# Mutating a nanobody against a DUF1798 protein

The target was the DUF1798 domain-containing protein from Peribacillus deserti.

Target sequence: MENRRNRLIQSTEELLELTDQIETIFNQVKEDKQERDFFEEVRPFAEAAKTLTDQWMELALEYVREENPKHIYKEQIEQAGELISTCSVQAFFPSTSLKRFKNQLQSIRYTLQAILLHIKDR

Starting nanobody, numbered sequentially rather than by an antibody scheme: QVQLVESGGGLVQAEGSLRLSCLVSGDVPGYNFMGWYRQAPGKQREFVARINLFGDTKYADSVRGRFTISKDNSKKTLYLQMGSLQPEDTAVYYCRLIASEDYWGQGTQVTVSS

Predicted structure:
Amino acid sequence: MENRRNRLIQSTEELLELTDQIETIFNQVKEDKQERDFFEEVRPFAEAAKTLTDQWMELALEYVREENPKHIYKEQIEQAGELISTCSVQAFFPSTSLKRFKNQLQSIRYTLQAILLHIKDR
Amino acid sequence: QVQLVESGGGLVQAEGSLRLSCLVSGDVPGYNFMGWYRQAPGKQREFVARINLFGDTKYADSVRGRFTISKDNSKKTLYLQMGSLQPEDTAVYYCRLIASEDYWGQGTQVTVSS
């Protein structure tokens, strides 16, 4: 339990930093308006994001299942994982909507921060 | 095929310094982050420091101010400059790279004597 909580904290912080990287990419692409190469840039980044996200999903879903934290639900965990995957690709396209993308990142951060807050209060 | 090779570990007296290196063999396309982790005898592996492709860094509270992570992309090498070393820093230090897979090096031993 202590080991699993520590791994979840670390993994969640790694995803928060990934979310910051996704936002940085989005801002750079919006500014220069140049699409990036899919095979040289987009796919490798999305695959790295998936590596981190899959590790986090396993730990977070186990945490929810075993500890039944108040106001943190399986569906929020699953949605955050899907949004991270979607955003990790969408960030590379100048046509991606600014408002919708920023809202998606905020939703991701909310879920990740809620998990950290709950773990650290116990 | 990505491989990580750590070097620079060894025996050092308390308050001493060491510089760890992690050579990345192979191509690392796209965005990833790299980091240093450590495992002391009988303890769990713990985070030490990480750096992303934009140069942003994060440190464990226990090493902030004493350790500095840096990256030389032209040499494909990640560094950890360790200063003000204490016996509690004694551990095997591992390099980590997040790409399509989660890569880890074999580790390098750092031993700090009093």

Every structure and outcome here came from computational prediction, and nothing was measured in the lab.

## 1. Leu53 to Asn

The first candidate changed the nanobody's Leu53, a CDR2 residue that only grazed the target's Gln21, to Asn.

Its predicted affinity exceeded that of the starting design, and it became the parent. Asn53 grazed Gln21 just as lightly, so the contacts did not explain the gain.

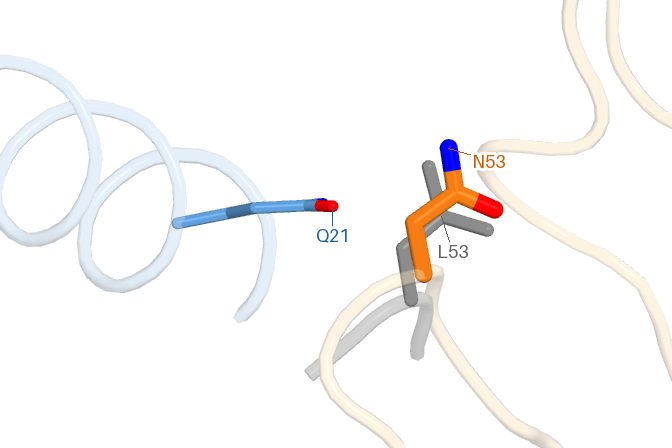
Leu53 to Asn beside Gln21, with the old side chain in gray, the new one in orange and target residues in blue. In every panel, a dashed line is a polar contact in that particular model; the discussion ignores those that don't recur across predictions.

## 2. Asn52 to Leu, Ser100 to Ile

In CDR2, Asn52 lay against the target's Gln21. In CDR3, Ser100 touched the target's Glu47 and hydrogen-bonded through its backbone to Thr51.

With Leu and Ile in their places, predicted affinity fell sharply, and no reliable binding mode emerged. Both mutations put hydrophobic bulk beside polar target residues, so either could have been responsible.

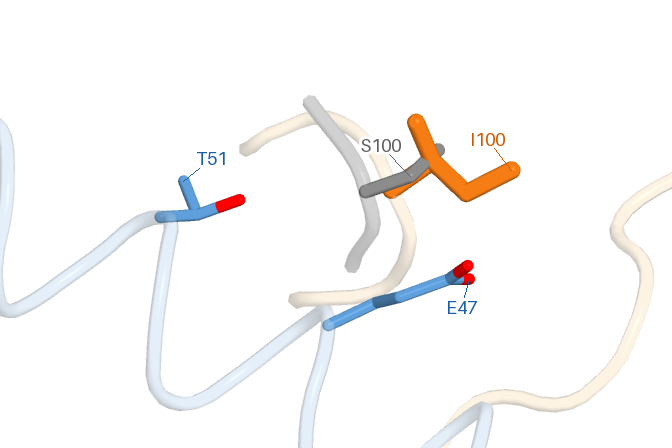
Ser100 to Ile, with the target's Glu47 and Thr51.

## 3. Arg96 to Asn, Ser100 to Lys

Arg96 in CDR3 formed a salt bridge with the target's Glu14 and a hydrogen bond with Gln55. Ser100 sat against the target's Glu47 and Thr51.

All told, this candidate was predicted to bind far more weakly, and its placement was uncertain. Asn lacks the charge and reach of Arg, a plausible cause, although Lys100 may also have contributed.

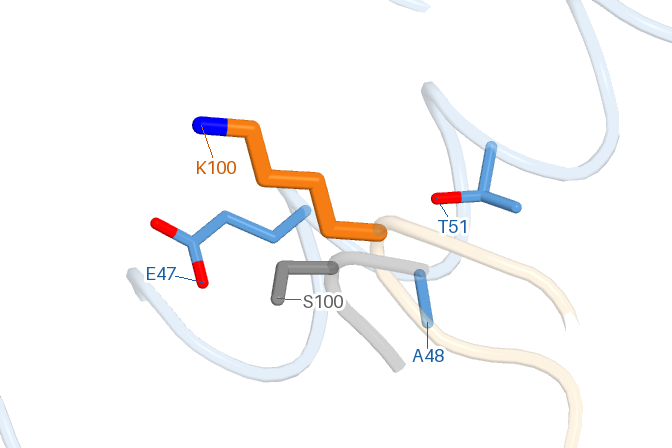
Ser100 to Lys, overlaid on the parent's pose, near the target's Glu47, Ala48 and Thr51.

## 4. Phe33 to Gln, Arg50 to Asn, Phe54 to Met

Phe33 in CDR1 rested on the target's Leu18 and Leu52. In CDR2, Arg50 formed salt bridges with the target's Glu14 and Glu17, while Phe54 covered Gln21, Thr24 and Ile25.

The computed affinity trailed the parent's by a wide margin, with no trustworthy pose. Aromatic packing and charge pairing were removed together, so their costs could not be separated.

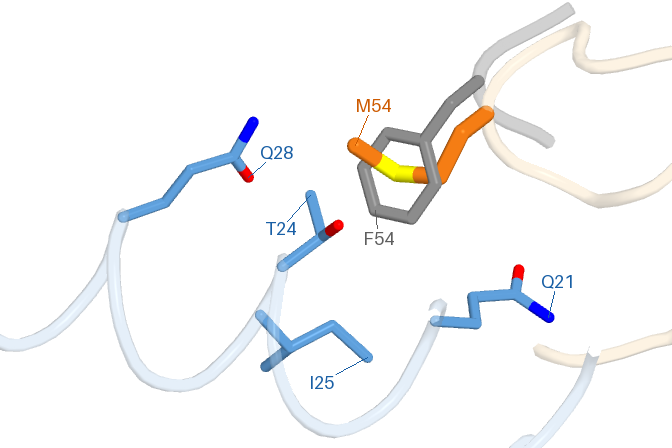
Phe54 to Met, overlaid on the parent's pose, with the target's Gln21, Thr24, Ile25 and Gln28.

## 5. Val28 to Ala, Pro29 to Phe, Ile98 to Leu

In CDR1, Val28 had no consistent partner, and Pro29 leaned on the target's Pro44. Ile98 in CDR3 lay across the target's Ala48, Thr51 and Leu52.

When the nanobody carried these mutations, its modelled affinity dropped steeply. Ala28 still had no partner, Phe29 only brushed Pro44, and Leu98 kept Thr51 and Leu52 but lost Ala48. The large ring at 29 may have fitted poorly, or Leu may have had the wrong branching for 98.

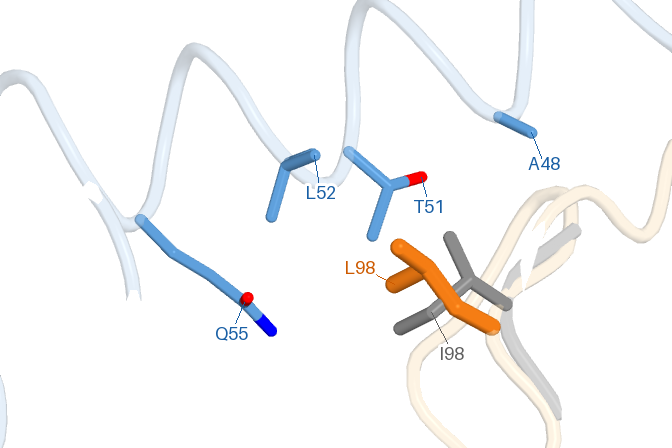
Ile98 to Leu, with the target's Ala48, Thr51, Leu52 and Gln55.

## 6. Asn32 to Tyr, Phe33 to Ile, Ile98 to Val

Asn32 in CDR1 touched the target's Phe45, and its neighbor Phe33 met Leu18 and Leu52. Ile98 covered the target's Ala48, Thr51 and Leu52.

Overall, the candidate was predicted to bind more strongly, and it became the parent. Tyr32 found no lasting contact, Ile33 just reached Leu52, and Val98 retained Thr51 and Leu52. These sparser contacts did not account for the improvement. Smaller side chains at 33 and 98 perhaps let the loops settle better, but no mutation could be credited alone.

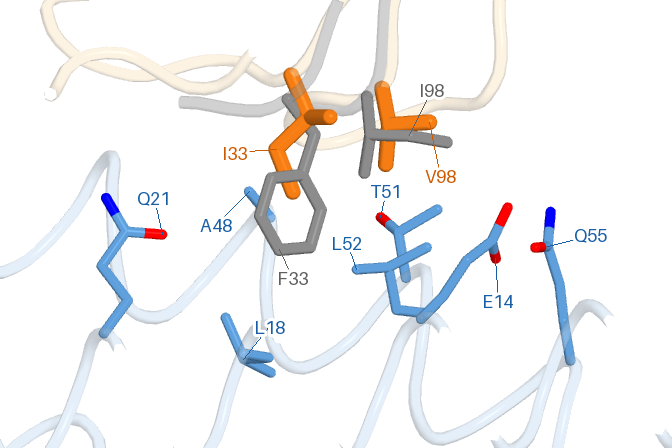
Ile98 to Val and Phe33 to Ile, with target residues including Leu18, Ala48, Thr51 and Leu52.

## 7. Arg50 to Pro

This mutation replaced Arg50, which lay along the target's Glu14 and paired its charge with both Glu14 and Glu17.

The predicted affinity with Pro50 was far below the parent's. Pro touched Glu17 but could form no salt bridge. Elsewhere, the nanobody's Tyr31 lost its hydrogen bond to the target's Gln21 and its contact with Ala48, and Phe54 also came away from Gln21. Arg50 therefore seemed to anchor the wider interface, though proline may additionally have distorted the strand.

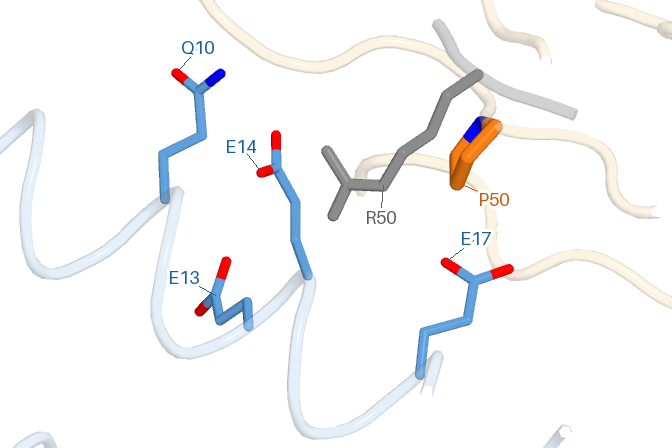
Arg50 to Pro, facing the target's Gln10, Glu13, Glu14 and Glu17.

## 8. Gly30 to Asp, Arg96 to Leu

Gly30 in CDR1 lightly touched the target's Glu40 and Pro44. Arg96 linked the target's Glu14 and Gln55.

With both mutations, expected affinity fell heavily, and the complex could not be modelled with confidence. Leu could supply neither of arginine's polar interactions, and Asp brought negative charge toward Glu40. This candidate could not distinguish between those explanations.

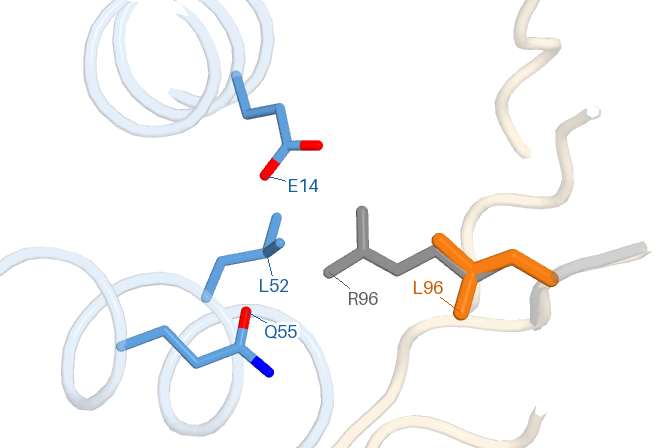
Arg96 to Leu, overlaid on the parent's pose, with the target's Glu14, Leu52 and Gln55.

## 9. Arg96 to Leu, Val98 to Leu, Ser100 to Gln

These mutations all fell in CDR3. Arg96 engaged the target's Glu14 and Gln55, Val98 rested on Thr51 and Leu52, and Ser100 met Glu47 and Thr51.

Taken together, they gave much weaker predicted binding and no dependable pose. Losing the Arg96 salt bridge was again a likely factor, and the longer side chains at 98 and 100 may have crowded the target helix.

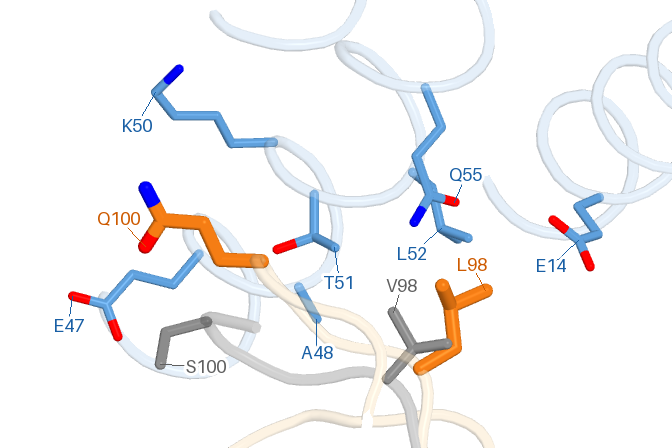
Ser100 to Gln and Val98 to Leu, overlaid on the parent's pose, with target residues including Glu47, Thr51 and Leu52.

## 10. Gly30 to Asp

Here Gly30, with its light contact on the target's Glu40 and Pro44, was changed on its own.

The affinity computed for Asp30 fell far short of the parent's, and no convincing pose was found. The carboxylate may have been repelled by Glu40, or the loop may have needed glycine's backbone freedom. This mutation was thus sufficient for a loss like that of candidate 8, which left the separate cost of Leu96 unknown.

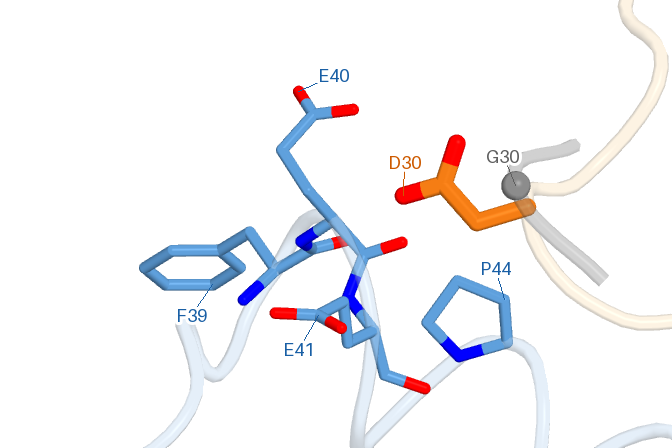
Gly30 to Asp, overlaid on the parent's pose, near the target's Phe39, Glu40, Glu41 and Pro44.

## 11. Arg50 to Lys, Ala99 to Asp, Ser100 to Arg

Arg50 paired with the target's Glu14 and Glu17. Ala99 and Ser100 both made backbone hydrogen bonds to the target's Thr51, and Ser100 also touched Glu47.

Carrying these changes, the nanobody lost much of its predicted affinity and had no well-defined placement. Backbone bonds require a close approach, which larger, charged side chains could have obstructed. Lys50 preserved the charge but not arginine's geometry, and may have added to the loss.

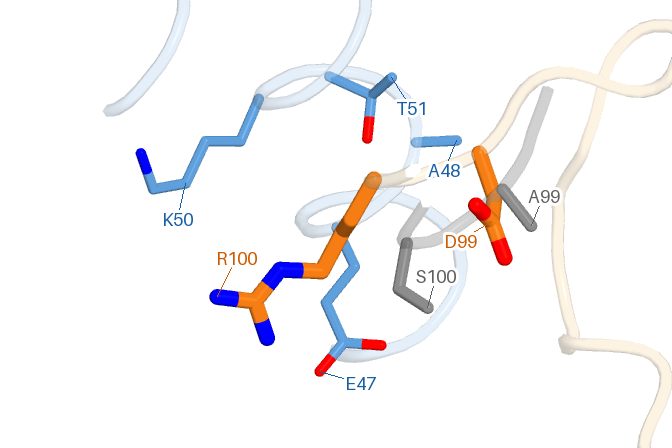
Ser100 to Arg and Ala99 to Asp, overlaid on the parent's pose, with the target's Glu47, Ala48, Lys50 and Thr51.

## 12. Arg50 to Ile, Ser100 to Tyr

This candidate altered Arg50, the partner of the target's Glu14 and Glu17, and Ser100, beside Glu47 and Thr51.

On balance it was modelled as a far weaker binder, with no credible pose. Ile offered the glutamates no countercharge, consistent with the Pro50 result, although the bulk of Tyr100 could also have mattered.

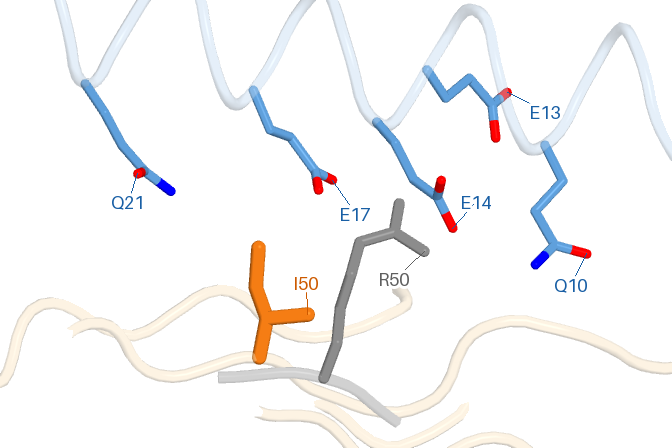
Arg50 to Ile, with the target's Gln10, Glu13, Glu14, Glu17 and Gln21.

## 13. Tyr31 to Ile, Asn52 to Ser

Tyr31 in CDR1 hydrogen-bonded to the target's Gln21 and lay against Pro44, Phe45 and Ala48. Asn52 also contacted Gln21.

The predicted affinity of the pair lagged far behind the parent's, and the binding mode was unresolved. Ile lacks tyrosine's hydroxyl and broad ring, and Ser is shorter than Asn, so the hold around Gln21 may have loosened from both sides.

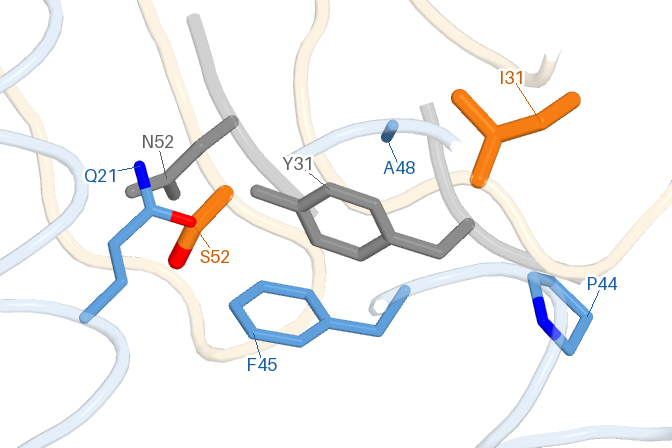
Tyr31 to Ile and Asn52 to Ser, with the target's Gln21, Pro44, Phe45 and Ala48.

## 14. Asn53 to Tyr, Val98 to Ile

Asn53 had no persistent target contact in this parent, while Val98 sat on the target's Thr51 and Leu52.

With these mutations, computed affinity declined sharply, and the nanobody could not be placed reliably. Ile98 had been accommodated in earlier parents, which cast some suspicion on Tyr53. However, positions 32 and 33 had since changed, so Ile might no longer have fitted.

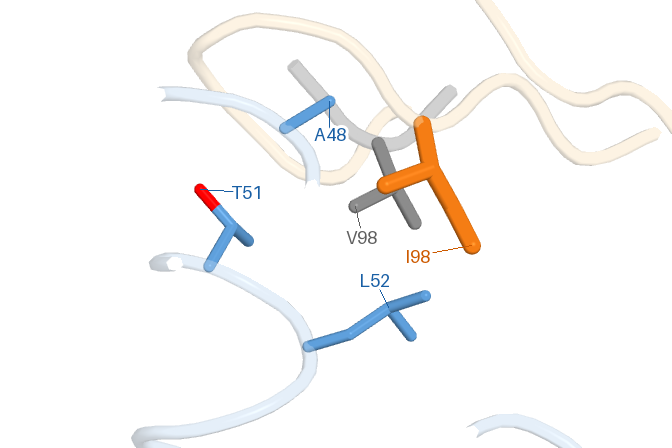
Val98 to Ile, with the target's Ala48, Thr51 and Leu52.

## 15. Tyr32 to Ile, Asp56 to Lys

Neither Tyr32 in CDR1 nor Asp56 in CDR2 made a consistent contact with the target.

All told, the candidate was predicted to bind more tightly, and it became the parent. Ile32 nestled among the target's Leu18, Phe45, Ala48 and Leu52, and its backbone hydrogen-bonded to Gln21. The loop appeared to rearrange: Tyr31 gave up the target's Gln21, Pro44 and Phe45, while Pro29 settled against Pro44 and Ile33 against Glu14 and Leu52.

Filling that hydrophobic patch with a compact side chain was the likeliest reason for the gain. Lys56 had no steady partner, but its charge could have helped near this acidic surface, and the mutations were not tested apart.

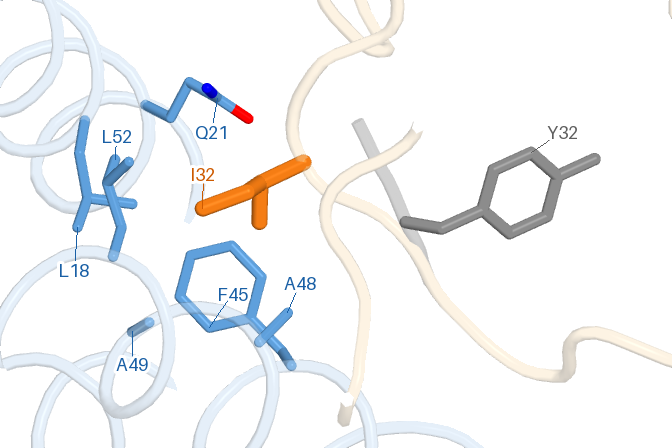
Tyr32 to Ile, with the target's Leu18, Gln21, Phe45, Ala48, Ala49 and Leu52.

## 16. Pro29 to Ala, Arg50 to Lys

Pro29 rested on the target's Pro44. Arg50 now formed salt bridges with the target's Glu13, Glu14 and Glu17, plus a hydrogen bond to Gln10.

The predicted affinity trailed the parent's. Ala29 still met Pro44, but Lys50 kept only the bridge to Glu17, which the nanobody's Lys58 now also engaged. Ile33 lost the target's Leu52, Phe47 lost Gln10, and Arg96 lost its bond to Gln55. Lysine's single amino group probably could not span the partners that a guanidinium had, although a more flexible loop with Ala29 may have contributed.

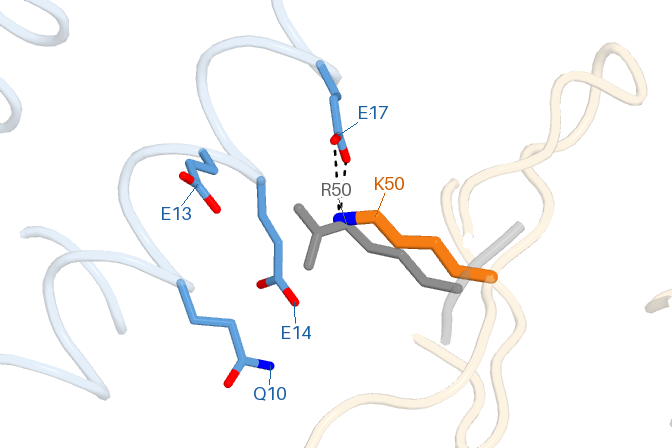
Arg50 to Lys, with the target's Gln10, Glu13, Glu14 and Glu17.

## What the target wanted

Candidate 15 was the best overall, with a confidently modelled interface and predicted binding far stronger than at the start. It carried Asn32 to Ile (by way of Tyr), Phe33 to Ile, Leu53 to Asn, Asp56 to Lys and Ile98 to Val.

Final sequence: QVQLVESGGGLVQAEGSLRLSCLVSGDVPGYIIMGWYRQAPGKQREFVARINNFGKTKYADSVRGRFTISKDNSKKTLYLQMGSLQPEDTAVYYCRLVASEDYWGQGTQVTVSS

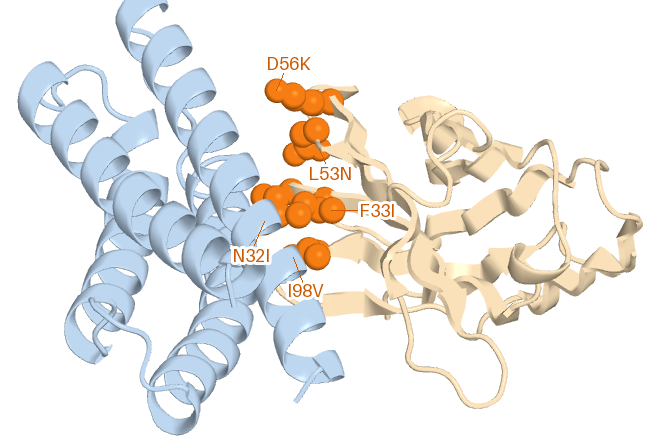
The final complex, with the target in pale blue, the nanobody in pale orange and side chains that differ from the start as orange spheres.

The predictions favored arginine facing the target's acidic helix. Arg50 gathered Gln10, Glu13, Glu14 and Glu17, and every candidate that replaced it fared worse, even with Lys. Arg96 linked the target's Glu14 and Gln55, though it was never mutated alone. The nanobody's Tyr37 and Asp102 added hydrogen bonds to Glu14 and Gln55, respectively.

For the target's hydrophobic patch around Leu18, Phe45, Ala48 and Leu52, the predictions favored compact, branched side chains: Ile32, Ile33 and Val98. At the edges, the best design kept Pro29 on the target's Pro44, Asn52 on Gln21, and Phe54 over Gln21, Thr24 and Ile25.

Small residues at 99 and 100 appeared to suit the backbone bonds to the target's Thr51, although larger ones were only tried alongside other mutations. The clearest things to avoid, each predicted to be very costly by itself, were Pro in place of Arg50 and Asp in place of Gly30.